Designing a minibinder against a carboxypeptidase regulatory-like domain-containing protein

The target was a carboxypeptidase regulatory-like domain-containing protein from Rhizomicrobium.

Target sequence: MKTRIFAIFVSIAGLCACSSPQTLGVRFDSREAAWFSARGTNSLNGTAIARAYTGNAKTCAALPVYLFPVTTYAKARMKALYGSESEGFNPALMGTPANFTDDDPAYFATSRTTNCDAKGRFSFSELPDGDYFLVGEVTWQDRRAGLPQGGYLMRRVSLSTGESKEVLLAH

Starting binder sequence: EEEDEPLLYDDDGRPIFSRRELRRALALPDPEFRRFFRRLAEEFGNSNVNPASFEQFKRHLRAALRRLERR

Backbone model:
């Protein structure tokens, strides 16, 4: 007579299920961004605007604006966040979170940042020739519940030969 | 009643949904909550919907409910 002892495997893997960040699958290569550290003669200026759910417009006033050099990693990141390598909007409430399992601090360090002024205008100067991802933040929070509203606006911009370019980021 | 008071307001002071609606949504099984999420995403014009955005949205709603219930 064979007596079998059944070891009951109680899987507890489901008990600690939290949301998992996405993986980009692309590594940042700082050599692709070597040109970005130079001083140049181009300027990039503009404003960012996003509409509230009910139609009222908000600007980037007092919020940061970012420039990233176009790299293989940055393209993958923009596709994941915005669904595009050219332009897009990532809503704060229902959009794609900007954290990935393979985040690289060097990507964030390889950026230029300014703030929009009180009128919602931003300016970058002394930019080298090249291709950039311009990212504007237009966010606010509901005062009662703290739910984030607005989002991030992205556009790819090319600069060359000492131009001064004006951009409107709008959604 | 306080449960029917708007939970979220936009910058114009218009109501978005109530505390009762938030609690009801968070109590749904995941298939029904995903349907609720998709309906709102369509209304907001969000075309970049994926599993990470769904989980982040749920975290935002849970945090909002916890904040309101501590009052």
């Amino acid at each position: 007579m064979k007596t079998r002892i059944f070891a009951i495997f109680v899987s507890i893997a489901g008990l600690c299920a939290c949301s998992s960040p996405q993986t980009l699958g692309v590594r940042f290569d700082s050599r692709e961004a070597a040109w970005f550290s130079a001083r140049g003669t181009n300027s990039l200026n503009g404003t960012a605007i996003a509409r509230a759910y009910t139609g009222n417009a908000k600007t980037c006033a007092a919020l940061p604006v970012y420039l990233f050099p176009v790299t293989t990693y940055a393209k993958a990141r923009m596709k994941a966040l915005y669904g595009s390598e050219s332009e897009g909007f990532n809503p704060a409430l229902m959009g794609t979170p900007a954290n990935f399992t393979d985040d690289d601090p060097a990507y964030f360090a390889t950026s230029r940042t300014t703030n929009c002024d009180a009128k919602g205008r931003f300016s970058f100067s002394e930019l080298p020739d090249g291709d950039y991802f311009l990212v504007g933040e237009v966010t606010w929070q509901d005062r009662r519940a703290g739910l984030p509203q607005g989002g991030y606006l992205m556009r790819r911009v090319s600069l060359s030969t000492g131009e001064s370019k004006e951009v409107l980021l709008a959604h | 009643e306080e449960e029917d008071e708007p939970l979220l307001y936009d910058d114009d002071g218009r109501p978005i949904f109530s505390r009762r609606e938030l609690r009801r949504a968070l109590a749904l099984p995941d298939p029904e909550f995903r349907r609720f999420f998709r309906r709102l995403a369509e209304e907001f014009g969000n075309s970049n919907v994926n599993p990470a955005s769904f989980e982040q949205f749920k975290r935002h709603l849970r945090a909002a409910l916890r904040r309101l219930e501590r009052r």

All structures and binding effects here were computed, and would need experiments to confirm them.

The Leu8Val/Ile16Gln/Phe57Tyr variant formed a complex predicted to be less tight than that of the starting design, which served as the reference. In the binder's first strand, Leu8 had rested on target Leu147. The shorter valine met target Arg144 instead, leaving Leu147 to the polar Gln16 of the second strand, probably a poorer partner. Binder Tyr57 kept the phenylalanine's contacts with target Leu93 and Met94.

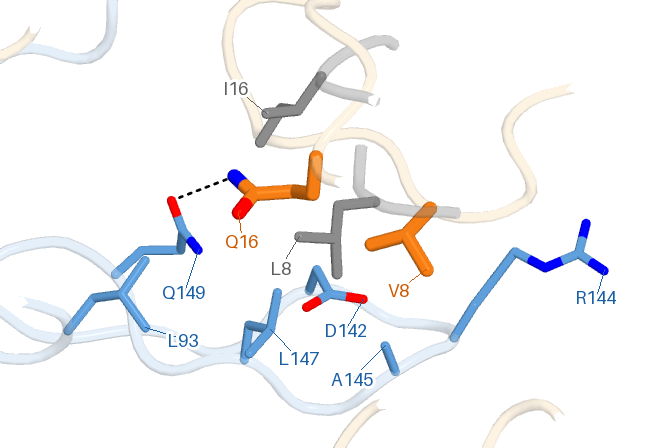
Leu8Val and Ile16Gln near target Arg144 and Leu147, with old side chains gray, new ones orange and target residues blue. Here and below, any dashes link polar atoms that lie close in one sampled model; some don't hold up in repeat predictions, and the text doesn't count them.

The sequence containing Asp10Ala/Phe37Glu/Ala41Asp was predicted to bind far more loosely, and could not be placed reliably on the target. Binder Asp10 had made no steady contact, but in the second helix Phe37 had lain against target Met94 and Ala41 had grazed it. Two carboxylates beside that nonpolar side chain were the likely problem.

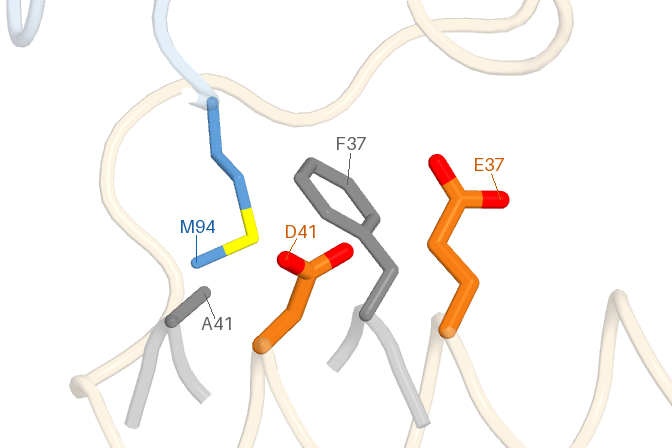
Phe37Glu and Ala41Asp beside target Met94.

Owing to Tyr9Ser/Ala41Leu/Leu61Met, the modelled complex weakened. Binder Leu41 and Met61 turned glancing contacts with target Met94 and Leu147, respectively, into real packing, while position 9 stayed marginal. However, binder Asn48 lost its hydrogen bonds to target Thr96 and the Ala80 backbone, which may have outweighed those gains.

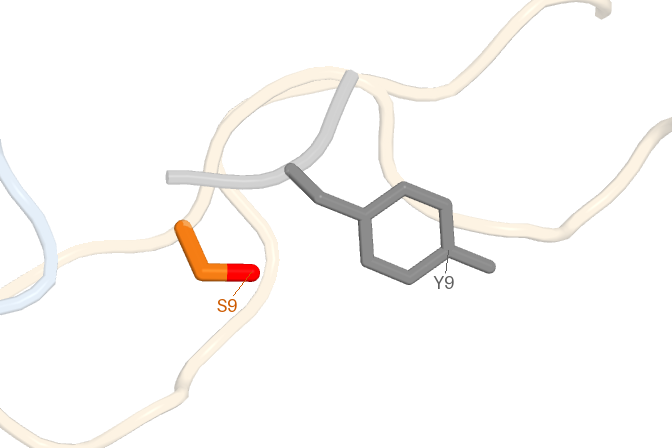
Tyr9Ser, with the old binder laid onto the new pose and no target residue near enough to draw.

As for Leu40Ile, the binder ended up with better predicted binding, and this variant became the reference. Both side chains reached target Met94 from the second helix, so the β-branched shape may simply have fitted better. Elsewhere, binder Asn46 gained packing on Met94, Glu2 a salt bridge to target Arg144, and His60 a hydrogen bond to the target's Leu93 backbone, although Asn48 let go of target Thr96.

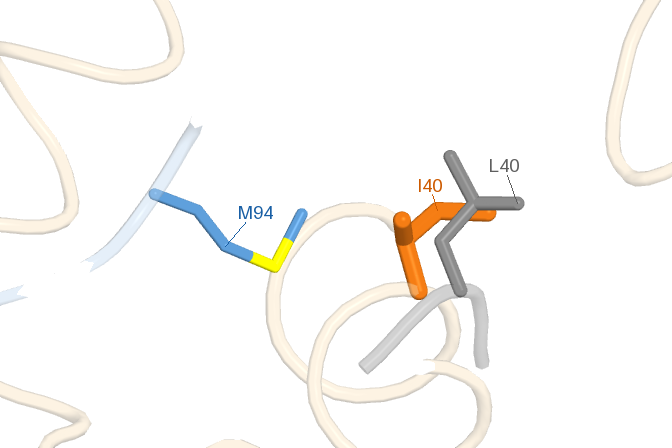
Leu40Ile beside target Met94.

The complex with the Glu5Met/Phe44Ile/His60Asn variant was computed to be tighter than the reference, and all three substitutions were carried forward. Where binder Phe44 had packed only against target Met94, Ile44 also reached Tyr53, Pro91 and Leu93, and its backbone hydrogen-bonded to target His171. In the third helix, Asn60 kept the histidine's bond to the target's Leu93 backbone and added one to that of Ala92, a role that suits a compact amide. Binder Met5 made no lasting contact, which pointed to the other two substitutions, though neither was tested alone.

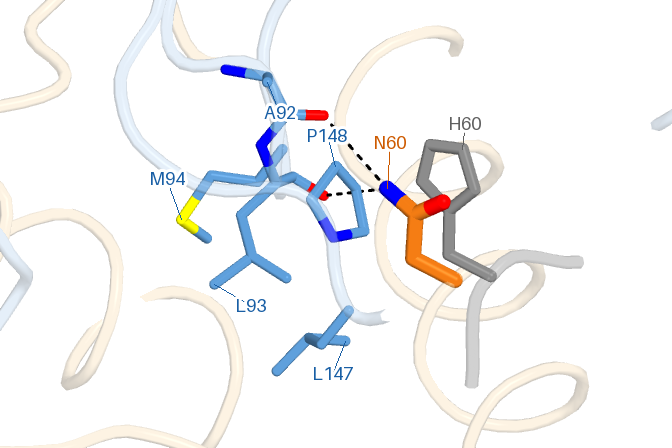
His60Asn with target Ala92, Leu93 and Pro148.

The sequence containing Gln56Glu/Arg67Trp/Leu68Ile was expected to bind much more loosely, and no dependable pose emerged. In the binder's third helix, Gln56 had leaned on target Pro97, Arg67 and Leu68 had covered target Ala145, and Arg67 had also bonded to its backbone. A bulky indole may have crowded that target loop, but the new charge or the branched isoleucine could also have contributed.

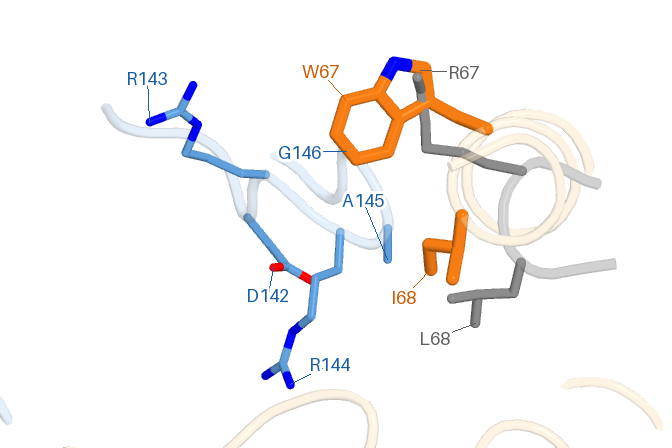
Arg67Trp and Leu68Ile laid onto the earlier pose, near target Arg144, Ala145 and Gly146.

With Leu8Ser/Asn48Lys/Arg71Lys, the predicted complex weakened greatly and the binder shifted. Binder loop residue Asn48 had hydrogen-bonded to target Thr96 and the backbone of Ala80 and Leu81. Lysine, whose side chain can donate but not accept hydrogen bonds, kept only the bond to Ala80. Binder Ser8 also lost target Tyr53, and Lys71 the target's Arg144 backbone, so the cost may have been shared.

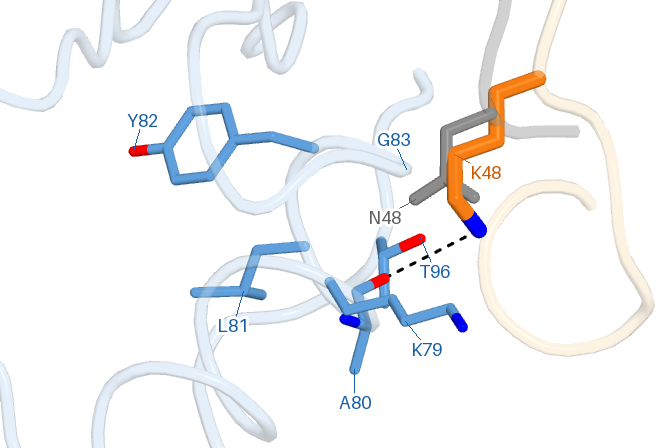
Asn48Lys with target Ala80, Leu81, Tyr82, Gly83 and Thr96.

As for Leu8Lys, the binder was predicted to bind about as well as before, and the reference was retained. The pose moved, and binder residues 8 and 43 both left target Tyr53. New contacts, from binder Arg14 to target Asp142 and from Arg67 to the target's Gly146 backbone, may have compensated.

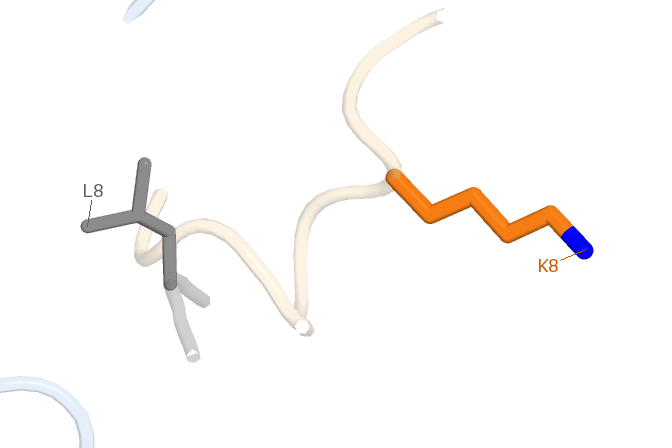
Leu8Lys, with the old binder laid onto the new pose and no target residue within drawing range.

The Asp11Pro/Arg67Lys variant gave a tighter modelled complex and became the reference. The local contacts did not explain this: binder position 11 had no steady partner before or after, and Lys67 still lay on target Ala145 but lacked the arginine's hydrogen bond. Farther away, binder Met5 engaged target Thr54 and Arg144, and Leu7 settled on Arg144, while Asn48 lost some hydrogen bonding. Proline may have stiffened the loop after the first strand and helped to position that stretch.

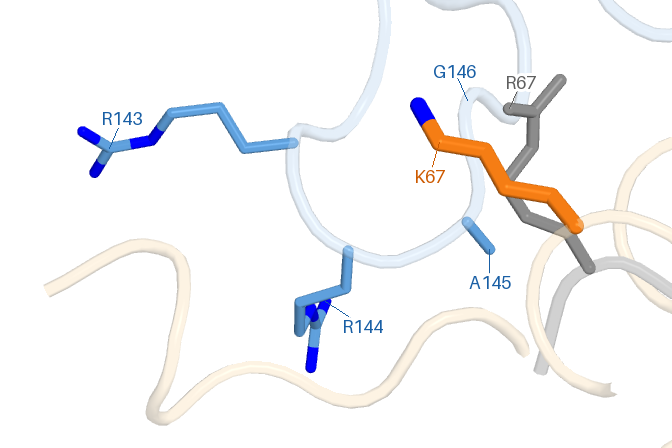
Arg67Lys near target Arg144, Ala145 and Gly146.

The sequence containing Met5Glu/Ser53Gly bound more loosely in the prediction. Binder Glu5 formed a salt bridge with target Arg144, but gave up the backbone hydrogen bond to it and the packing on target Thr54. In the third helix, Gly53 only brushed target Gly95, where serine had packed. The new charge pair apparently did not repay these losses.

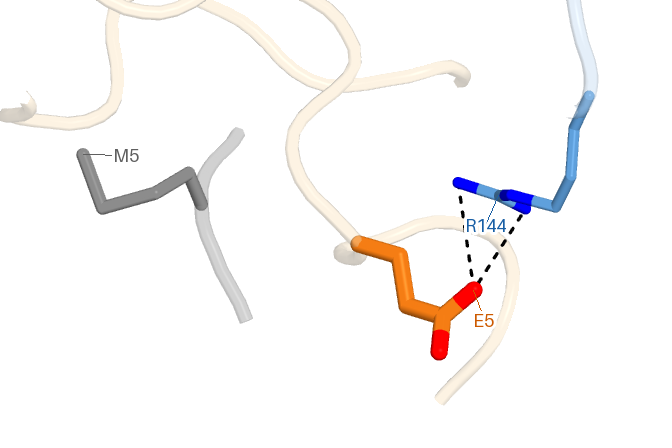
Met5Glu beside target Arg144, with the old binder laid onto the new pose.

Owing to Leu8Phe/Tyr9Arg/Ser53Gly, the computed complex weakened. Binder Phe8 added target Leu93 to its partners, but Arg9 exchanged the tyrosine's packing on target Tyr53 and Thr54 for a backbone hydrogen bond to Tyr53. Binder Gly53 again made only faint contact. Either loss could have offset the phenylalanine's wider reach.

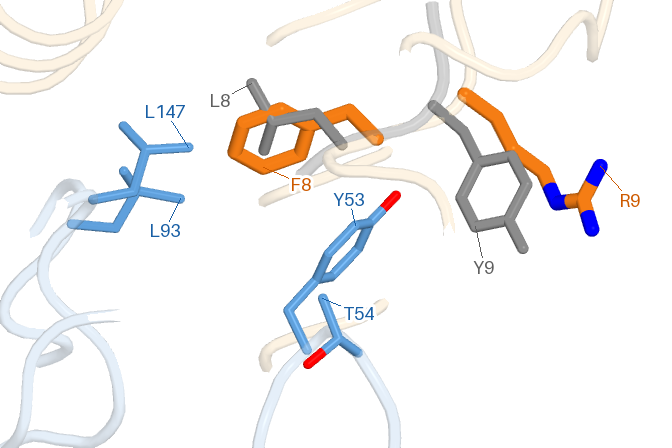
Leu8Phe and Tyr9Arg with target Tyr53, Thr54, Leu93 and Leu147.

As for Ala41Pro/Glu55Tyr, predicted binding ended up far worse, with no trustworthy placement of the binder. Its Ala41 had sat against target Met94, whereas Glu55 had only skimmed target Ala17 and Ser19. Proline lacks the backbone NH that a helix needs, so distortion of the second helix was the likelier cause.

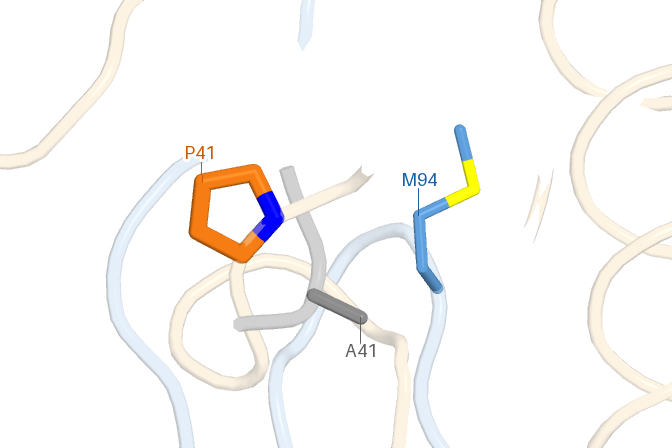
Ala41Pro beside target Met94.

The complex with the Pro6Asn/Phe37Tyr variant was modelled as less tight than the reference. Binder Tyr37 stayed on target Met94, but Asn6 lost the proline's backbone hydrogen bond to target Thr54, and its neighbours Met5 and Leu7 came away from target Arg144. Proline's rigidity may have been holding this binder loop in place.

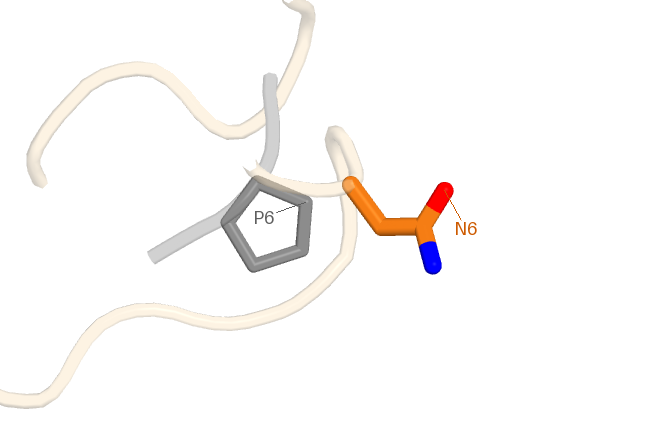
Pro6Asn, with the old binder laid onto the new pose and no target residue close enough to show.

The sequence containing Asp12Ser/Ser53Gly was predicted to bind more loosely. Binder position 12 had no steady contact either way, while Gly53 once more lost the packing on target Gly95. Glycine, which has no side chain and tends to destabilize helices, was the more plausible cause, though it was never tested alone.

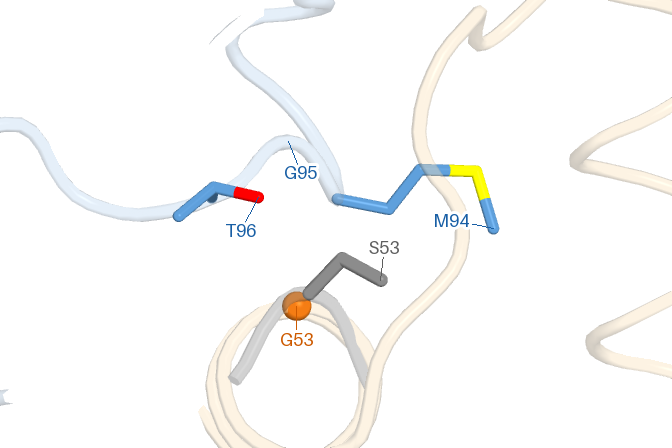
Ser53Gly with target Met94, Gly95 and Thr96.

With Leu8Phe/Asp12Ser/Ser53Gly, the modelled complex also weakened relative to the reference. Binder Phe8 kept target Leu147 and reached Leu93 and Gln149, but left target Tyr53, as did binder Ile40. The larger ring thus failed to make up for the accompanying pair of substitutions.

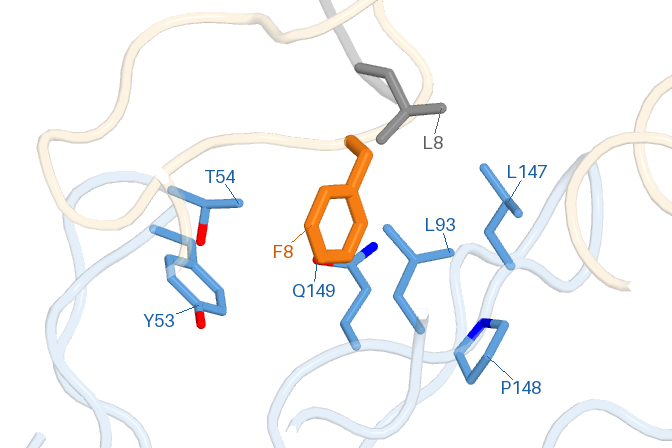
Leu8Phe among target Tyr53, Leu93, Leu147 and Gln149.

As for Glu2Arg/Lys67Val, the binder was expected to bind worse. Its position 2 lost a backbone hydrogen bond to target Arg144, perhaps through repulsion between the arginines. Binder Val67 seemed too short to reach target Ala145 as lysine had.

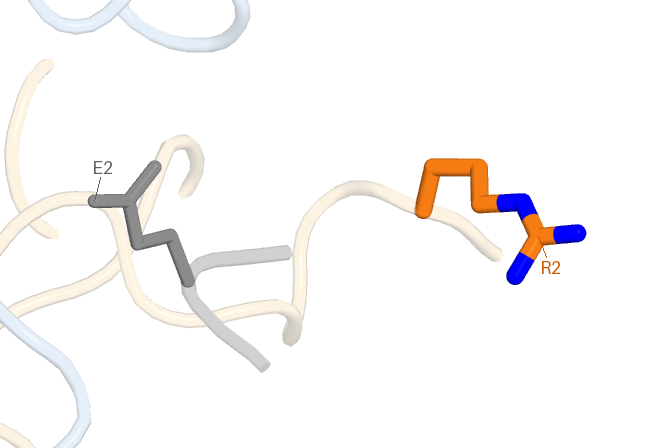
Glu2Arg, with the old binder laid onto the new pose and no target residue near enough to draw.

The Leu7Lys/Lys67Asp variant formed a complex computed to be less tight than the reference. Binder Leu7 had rested on target Arg144 and Ala145, and Lys67 on Ala145, but neither replacement held a contact. Lysine was probably unwelcome beside the target arginine, and aspartate, like valine, lacked a long aliphatic stem.

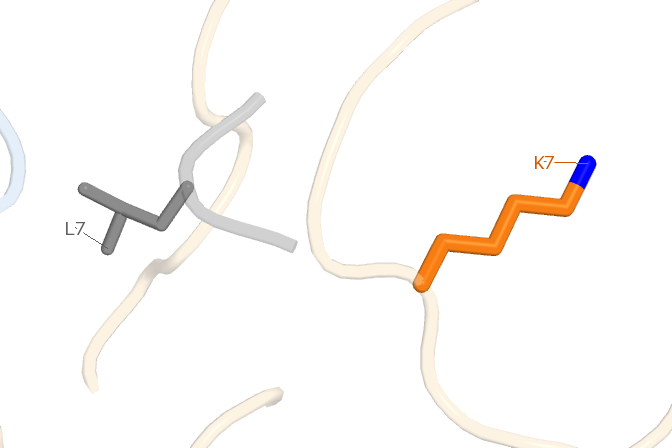
Leu7Lys, with the old binder laid onto the new pose and no target residue within drawing range.

The sequence containing Leu8Glu was predicted to bind far more loosely. This single substitution removed the packing on target Tyr53 and Leu147. Binder Met5 and Leu7 lost contacts too, and binder Arg14 ended up near the like charges of target Lys58 and Arg143. A carboxylate seemed ill suited to this nonpolar patch, although charge alone was an incomplete explanation, since lysine had been tolerated here in an earlier reference.

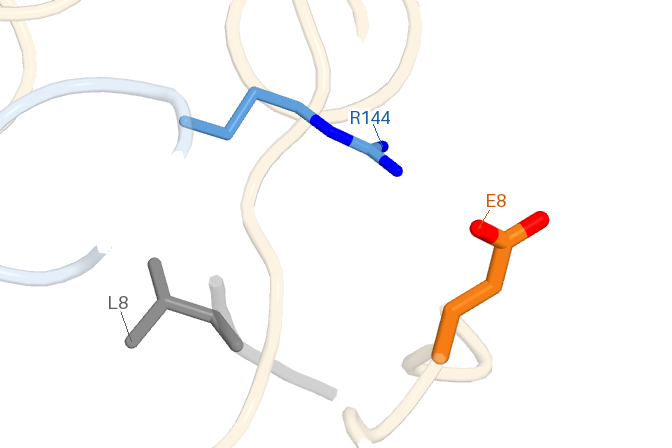
Leu8Glu near target Arg144, with the old binder laid onto the new pose.

The best design overall was therefore Glu5Met/Asp11Pro/Leu40Ile/Phe44Ile/His60Asn/Arg67Lys. It had a confidently modelled interface and was predicted to bind far better than the start.

Final sequence: EEEDMPLLYDPDGRPIFSRRELRRALALPDPEFRRFFRRIAEEIGNSNVNPASFEQFKRNLRAALRKLERR

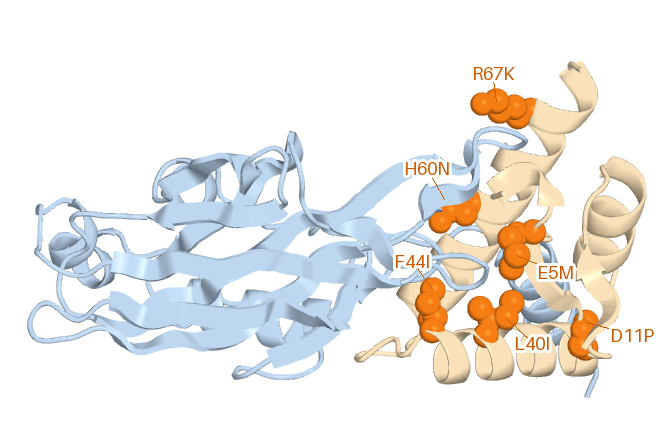
The whole final complex, with the target pale blue, the binder pale orange and the side chains that differ from the start as orange spheres.

The predictions favored a binder that surrounded target Leu93 and Met94 with nonpolar side chains, here Phe37, Ile40, Ala41, Ile44 and Phe57. Only the benefit of Ile40 was shown in isolation. Around this core they favored small polar binder residues: Asn46, Ser47, Asn48 and Asn60 hydrogen-bonded to the target backbone, Asn50 bonded to target Thr96, and Ser53 packed on target Gly95.

Along target Tyr53, Thr54 and the stretch from Arg144 to Leu147, the predictions favored a largely hydrophobic binder segment from Met5 to Tyr9, with proline at 6 and leucines at 7 and 8, supported by Glu2 and a long, flexible side chain at 67. They disfavored variants with acidic residues at binder positions 8, 37 or 41, proline at 41, glycine at 53, positive charges at 2, 7 or 48, or a short or bulky residue at 67, although most of these were tested only alongside other substitutions.